# Shaping a nanobody against a bacterial immunoglobulin-like domain

The target is an immunoglobulin-like domain-containing protein from Gammaproteobacteria.

Target sequence: TNLSLSATGSVAEGGQITYTATLTNASGSPVTVTLSNGAVITIKAGETTGTVNVPAPADDVYKDAGTVQATISSATGGNFEKLVSSTTPAVI

Starting nanobody, numbered sequentially: QVQLVESGGGLVQAGGSLRLSCAASGSISSFYEQGWYRQAPGKQRELVATIYSYGIIYYADSVKGRFTISRDNAKNTVYLQMNSLKPEDTAVYYCRHYRYEYSTLESYWGQGTQVTVSS

Predicted structure:
Amino acid sequence: TNLSLSATGSVAEGGQITYTATLTNASGSPVTVTLSNGAVITIKAGETTGTVNVPAPADDVYKDAGTVQATISSATGGNFEKLVSSTTPAVI
Amino acid sequence: QVQLVESGGGLVQAGGSLRLSCAASGSISSFYEQGWYRQAPGKQRELVATIYSYGIIYYADSVKGRFTISRDNAKNTVYLQMNSLKPEDTAVYYCRHYRYEYSTLESYWGQGTQVTVSS
Repeated sequence: TNLSLSATGSVAEGGQITYTATLTNASGSPVTVTLSNGAVITIKAGETTGTVNVPAPADDVYKDAGTVQATISSATGGNFEKLVSSTTPAVI
Repeated sequence: QVQLVESGGGLVQAGGSLRLSCAASGSISSFYEQGWYRQAPGKQRELVATIYSYGIIYYADSVKGRFTISRDNAKNTVYLQMNSLKPEDTAVYYCRHYRYEYSTLESYWGQGTQVTVSS
């Protein structure tokens, strides 16, 4: 089973970023996905996707970057024999 | 719960070097942004250097070319290598790290470490 991460939304101050974690196969138990920025996504048992909405970072923490990105740091839970997490960053 | 522990400050002669460390303790090692601030007596606290989780780095103009921020993910530690130190660099240096907690952006501060550069 493969796990991937994507992002949509706005990096402008006051904007919202939606991170979506996607499994190729659902599990009988919840999957908790932790991102490189600290955000956490829960994929419910029987589902293949989960999301989290977070505020875009404030201007004082967002210097000179034209993009925002995150990666999967860890994934726990689920009843997979093998879970392969994508290393491709979710970029906006 | 995240605790930041700073070390490496001290007294050094102008032109010298110091290396500050900021170790994050506890079970959490995922951060959006990690950085260093400083505050001299009677002055406003200022941003010195920042490193984002995706590798972009920012330096204040006053330290460009002299200071280098780096990260050791295995040790969950962020460093500030300070070279060619000047008396103007004298300040308390604080690390600050940001991460999301659920849907809220949180930041954490270290206790501060004194850097004194004598002429």

Every structure and effect described here comes from a model's prediction of the interface, not from measurement.

## Across the three CDRs

What do Y52M in CDR2 and L105M in CDR3 do to the starting design, our first baseline? They are predicted to diminish binding. Neither design can be placed reliably on the target, so contacts cannot explain the difference, and both mutations are dropped.

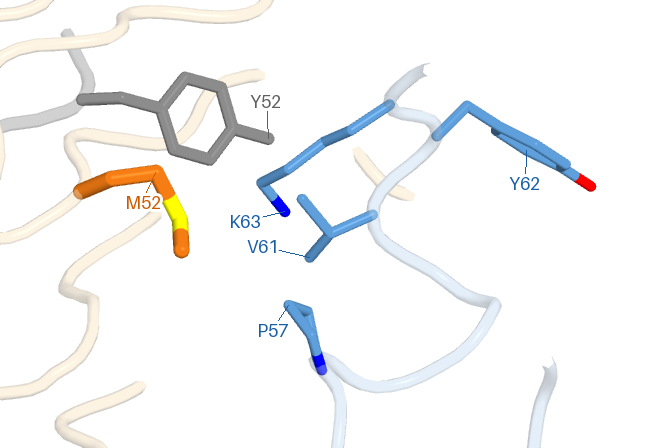
Y52M near target P57, V61, Y62 and K63, with the old side chain gray, the new one orange and target residues blue. The close-ups each come from a single predicted structure, whose polar contacts are dashed; some don't hold up in repeat predictions, and the text doesn't count them.

What about E33R in CDR1, with S103A in CDR3? This pair is predicted to stabilize the complex and becomes the baseline. The binder now settles into a defined position, where R33 forms salt bridges with target D59 and D60 and hydrogen-bonds to the D59 backbone. Binder A103 only grazes target V52 through P55. The charge reversal is the likelier cause, since glutamate would repel those aspartates, although this round does not isolate it.

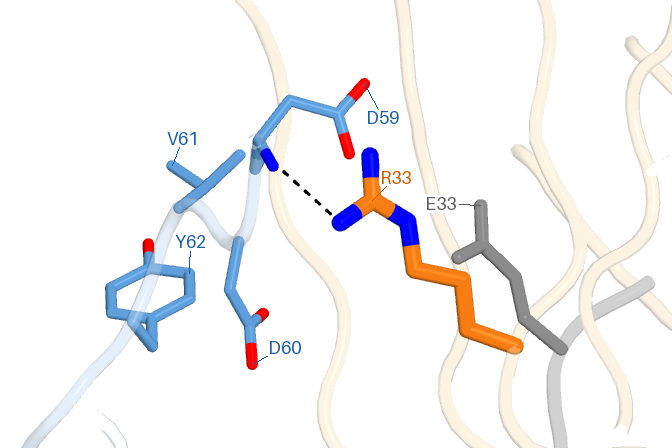
E33R beside target D59, D60, V61 and Y62.

How does the binder fare with F31H and Y98A? Predicted binding falls sharply, and the baseline stays. Binder F31 only brushes target S36 and N37, whereas Y98 hydrogen-bonds to target D59. Alanine cannot make that bond, which may be why the variant finds no convincing placement.

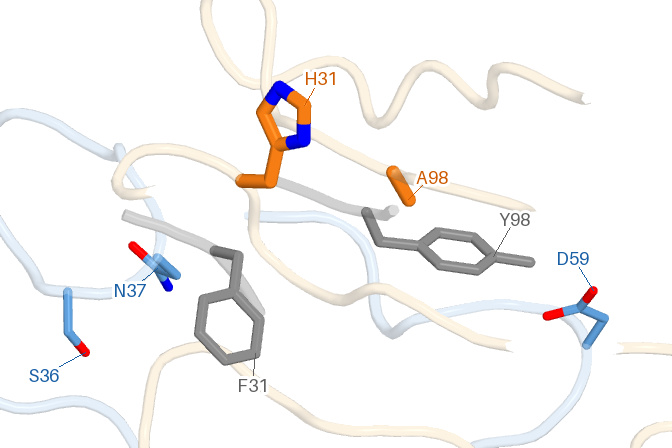
F31H and Y98A with target S36, N37 and D59.

What follows from Y32N together with R96L? The pair is predicted to destabilize the complex severely, leaving its geometry uncertain. In the baseline, Y32 rests against target N37 and P57 and hydrogen-bonds to D60, while binder R96 forms a salt bridge with target D59. A shorter side chain and a lost charge plausibly loosen the hold on both aspartates.

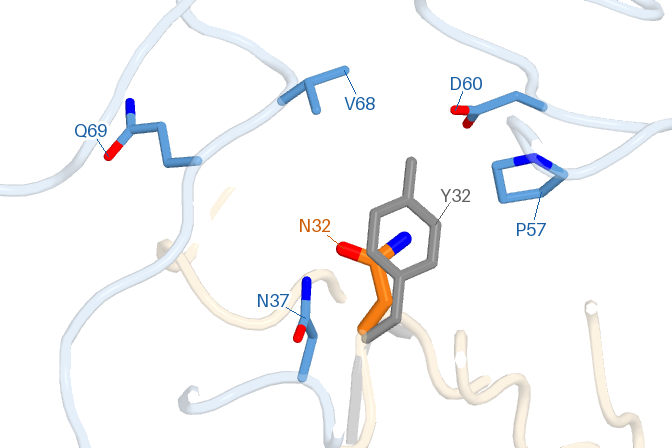
Y32N laid onto the baseline pose, near target N37, P57, D60 and V68.

## CDR2 and the neighboring loops

Where do Y58W and Y100H take the design? They are predicted to diminish binding greatly, and no clear docking survives. Binder Y58 lies against target V61 and Y62. Binder Y100 covers target N37, G38, A39, V54 and P55, hydrogen-bonding to the backbones of N37 and P55. Histidine may be too short to span that patch, though the bulkier tryptophan could also contribute.

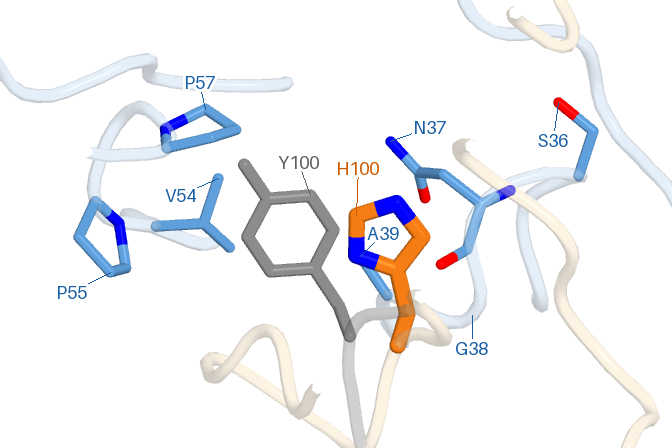
Y100H laid onto the baseline pose, near target N37, G38, A39, V54 and P55.

And Y58H, paired with I57T? These mutations are predicted to boost binding, and both are carried forward. Binder T57 gives up isoleucine's faint contact with target Y62, while H58 keeps target V61 but leaves Y62. Elsewhere, binder Y52 picks up target Y62 and T67, binder Y32 gains target V68, and binder Y54 releases target T67 and V68. The benefit may come from this resettling of neighboring rings.

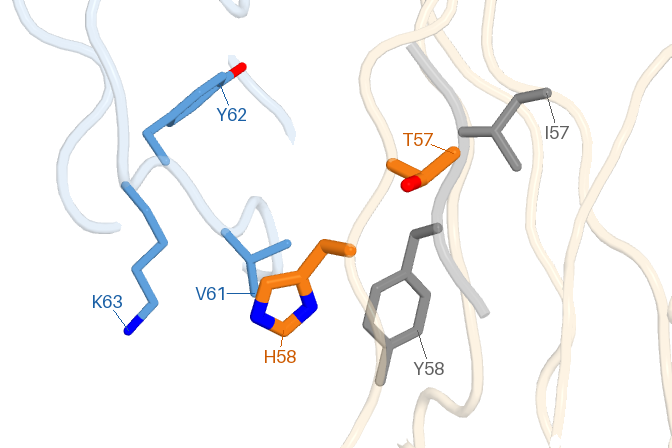
Y58H and I57T with target V61, Y62 and K63.

What happens when F31Q, Y32E and Y52N arrive together? The model predicts a much less stable complex with no dependable arrangement. Binder F31 bonds to target S36 through its backbone, which glutamine could also do. Binder Y32 and Y52, however, both hydrogen-bond to target D60, and between them cover target P57, Y62, T67 and V68. Losing both rings while bringing a negative charge near D60 is a likely explanation.

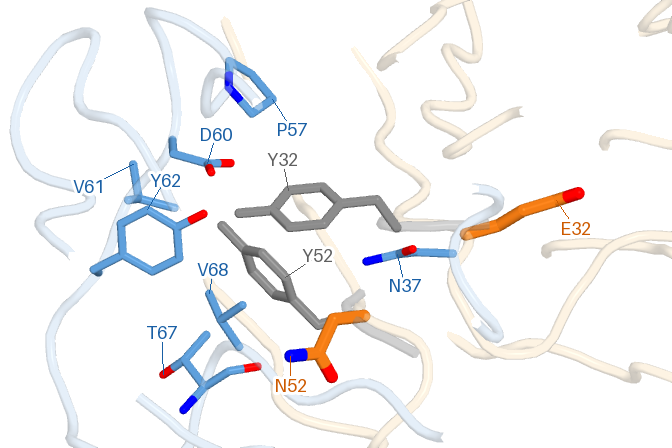
Y32E and Y52N laid onto the baseline pose, near target P57, D60, Y62, T67 and V68.

## Along the target's strands

How do S53R and Y102H compare with the baseline? They are predicted to destabilize the complex greatly. Binder S53 hydrogen-bonds to the backbone of target Q69, while Y102 pairs its backbone with target G38 and V40 and leans on V40. The variant's position is too uncertain to show which mutation matters.

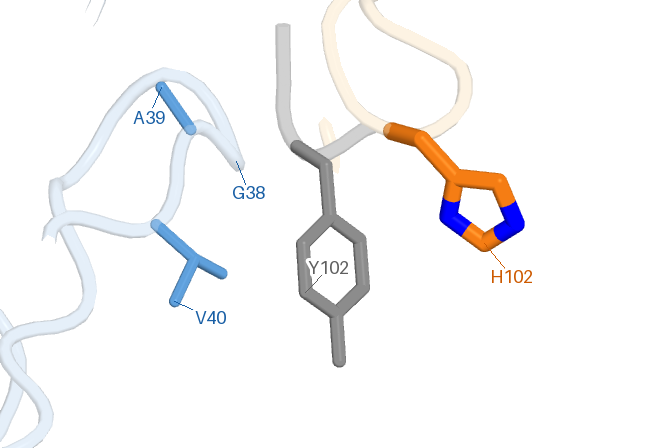
Y102H beside target G38, A39 and V40.

What is the effect of Y100F with Y102D? Predicted binding drops steeply, and the docking becomes unclear. Phenylalanine keeps the ring of binder Y100 but lacks the hydroxyl that presumably bonds to the target P55 backbone. Aspartate at binder position 102 may also sit poorly against the nonpolar target V40.

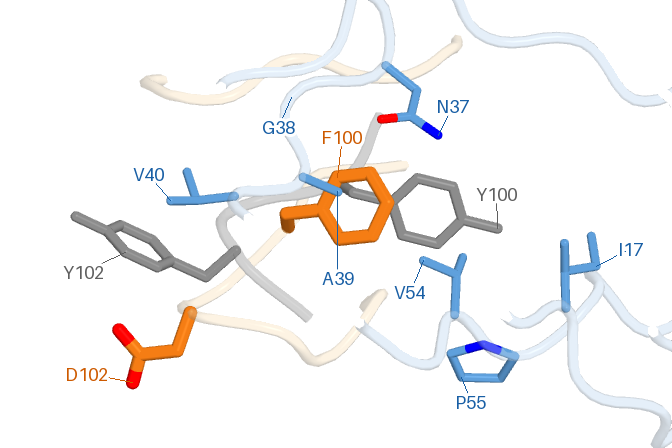
Y100F and Y102D with target N37 through V40, V54 and P55.

What comes of combining Y32A, Y54W and L105M? Together they are predicted to diminish binding severely, with no settled placement. In the baseline, Y54 meets target Q69 and hydrogen-bonds to T71, and binder L105 touches target P57. Alanine removes the binder Y32 ring and its bond to target D60, a plausible cause among three simultaneous changes.

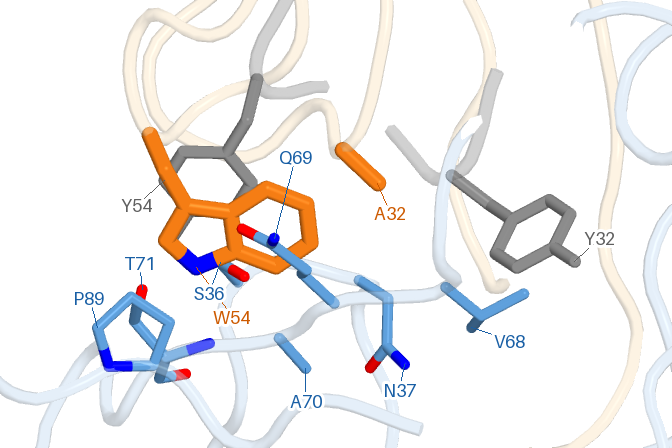
Y54W and Y32A with target S36, N37 and V68 through T71.

How does the complex respond to R96G and Y100F? It is predicted to be far less stable and loses its defined geometry. Binder R96 only skims target D59 in this baseline, but glycine removes a nearby positive charge and may loosen the base of CDR3. The missing hydroxyl at binder position 100 is again a suspect.

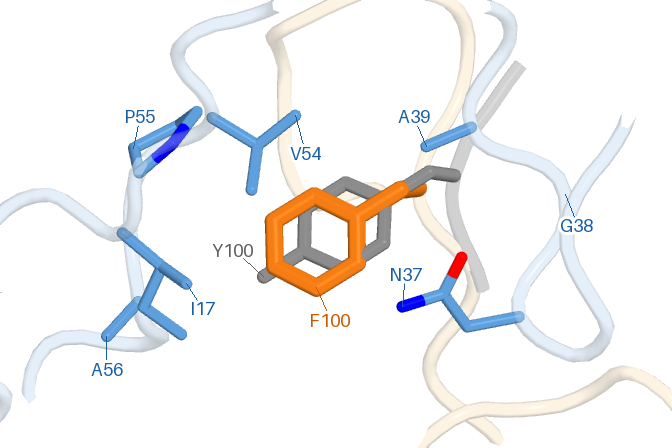
Y100F laid onto the baseline pose, near target N37, G38, A39, V54 and P55.

What if the round brings Y54D, Y102V and L105S? The trio is predicted to diminish binding sharply. All three side chains shrink, potentially giving up contact with target Q69 and T71, V40, and P57, respectively. Without a trustworthy structure for the variant, the cause stays open.

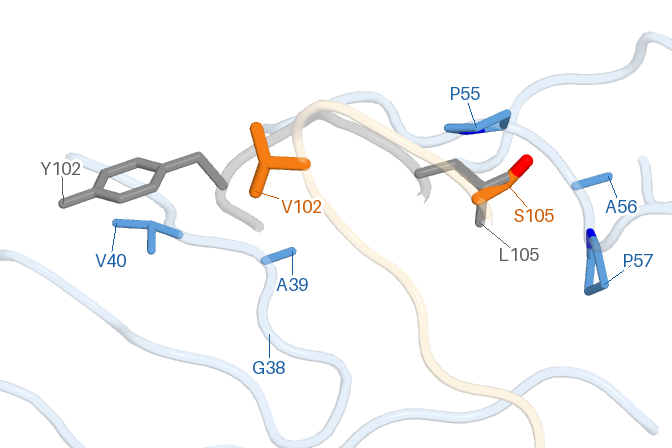
Y102V and L105S with target G38 through V40 and P55 through P57.

What do Y52F and Y102F do, each removing one hydroxyl? They are predicted to destabilize the complex greatly. Binder F52 loses the hydrogen bond to target D60 and all steady contact, while F102 merely grazes the target strand it paired with at G38 and V40. Binder Y32 also loses its bond to target D60 and its contact with V68, and framework Y37 loses its bond to target D59. The Y52 hydroxyl may therefore support a wider network, though it is not tested alone.

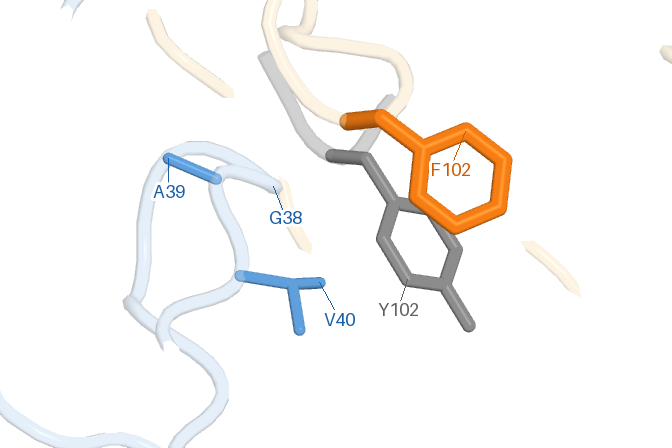
Y102F beside target G38, A39 and V40.

And Y54L alongside Y100F? Binding is predicted to weaken greatly, with no reliable docking. Leucine cannot reproduce the hydrogen bond from binder Y54 to target T71. Y100F has now fared badly with three different partners, which suggests, without proving, that the bond to target P55 matters.

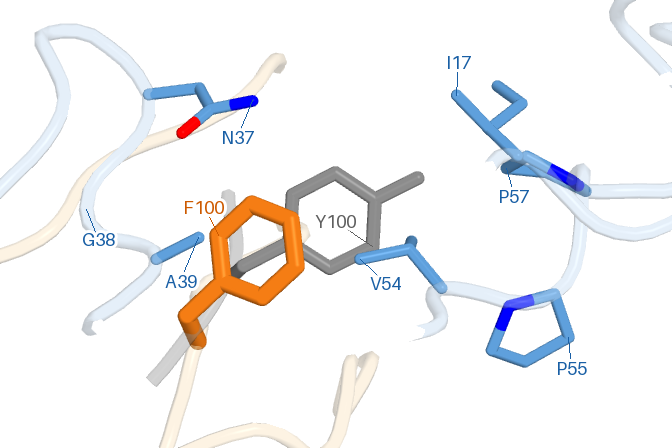
Y100F with target N37, G38, A39, V54 and P55.

## Around target S36 and N37

How do S30V and L105I play out? They are predicted to destabilize the complex severely, leaving the binder's position unresolved. Binder S30 sits against target N37, and L105 against target P57. Both replacements branch close to the backbone and might fit awkwardly, but the contacts do not explain so large a loss.

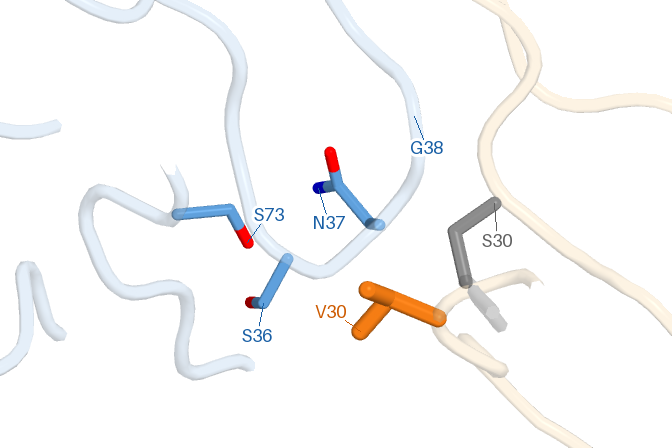
S30V laid onto the baseline pose, near target S36, N37, G38 and S73.

What about S53Y, Y54G and Y102S? This combination is predicted to boost binding and becomes the baseline. Binder Y53 trades serine's bond to the target Q69 backbone for packing against S36, Q69 and A70. It also takes over the hydrogen bond to target T71 from binder position 54, where glycine now just brushes Q69. Binder S102 keeps the backbone bonds to target G38 and V40 and still touches V40, while binder Y52 gains a bond to the target V61 backbone. Shifting the CDR2 tyrosine by one position plausibly helps, though no mutation is isolated.

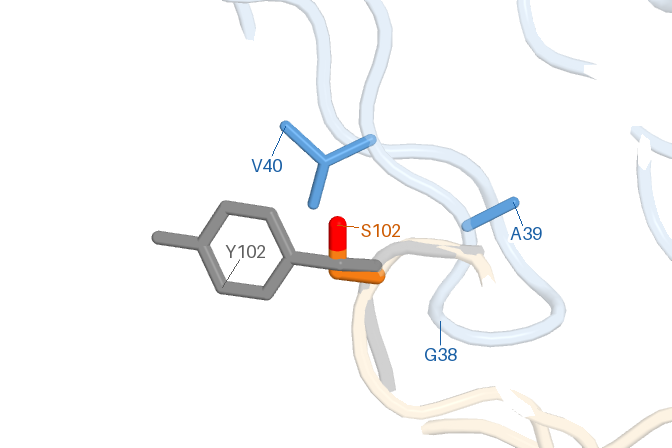
Y102S beside target G38, A39 and V40.

## The whole interface

The best design carries E33R, S53Y, Y54G, I57T, Y58H, Y102S and S103A, and is predicted to form a far more stable complex than the starting nanobody.

Final sequence: QVQLVESGGGLVQAGGSLRLSCAASGSISSFYRQGWYRQAPGKQRELVATIYYGGITHYADSVKGRFTISRDNAKNTVYLQMNSLKPEDTAVYYCRHYRYESATLESYWGQGTQVTVSS

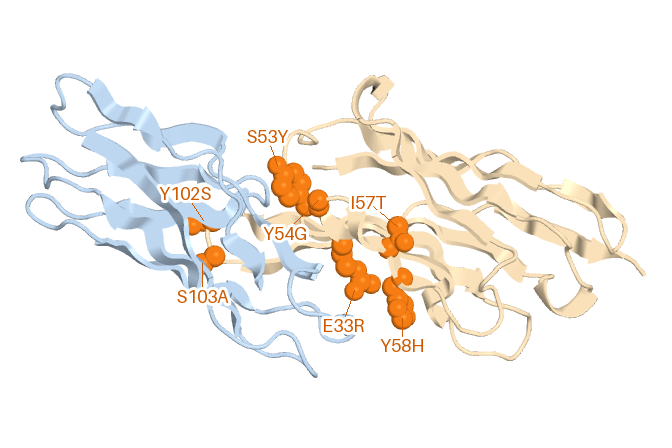
The final complex, with the target pale blue, the binder pale orange and the mutated side chains as orange spheres.

What does this target want from a binder? At target D59 and D60, the predictions favor positive charge and hydrogen-bond donors: arginines at binder positions 33 and 96, and tyrosines at 32, 37, 52 and 98. They also favor tyrosine at binder position 100, bridging target N37 and P55, and a CDR2 tyrosine reaching target Q69 and T71. Binder position 102 works largely through its backbone, so serine can serve, at least alongside Y53 and G54. Binder S30, H58 and L105 add contacts with target N37, V61 and P57, respectively.

The predictions argue against acidic side chains near the two aspartates, and against stripping rings or hydroxyls from binder Y32, Y52, Y98 and Y100. Because every round combines mutations, these preferences for single positions remain inferences.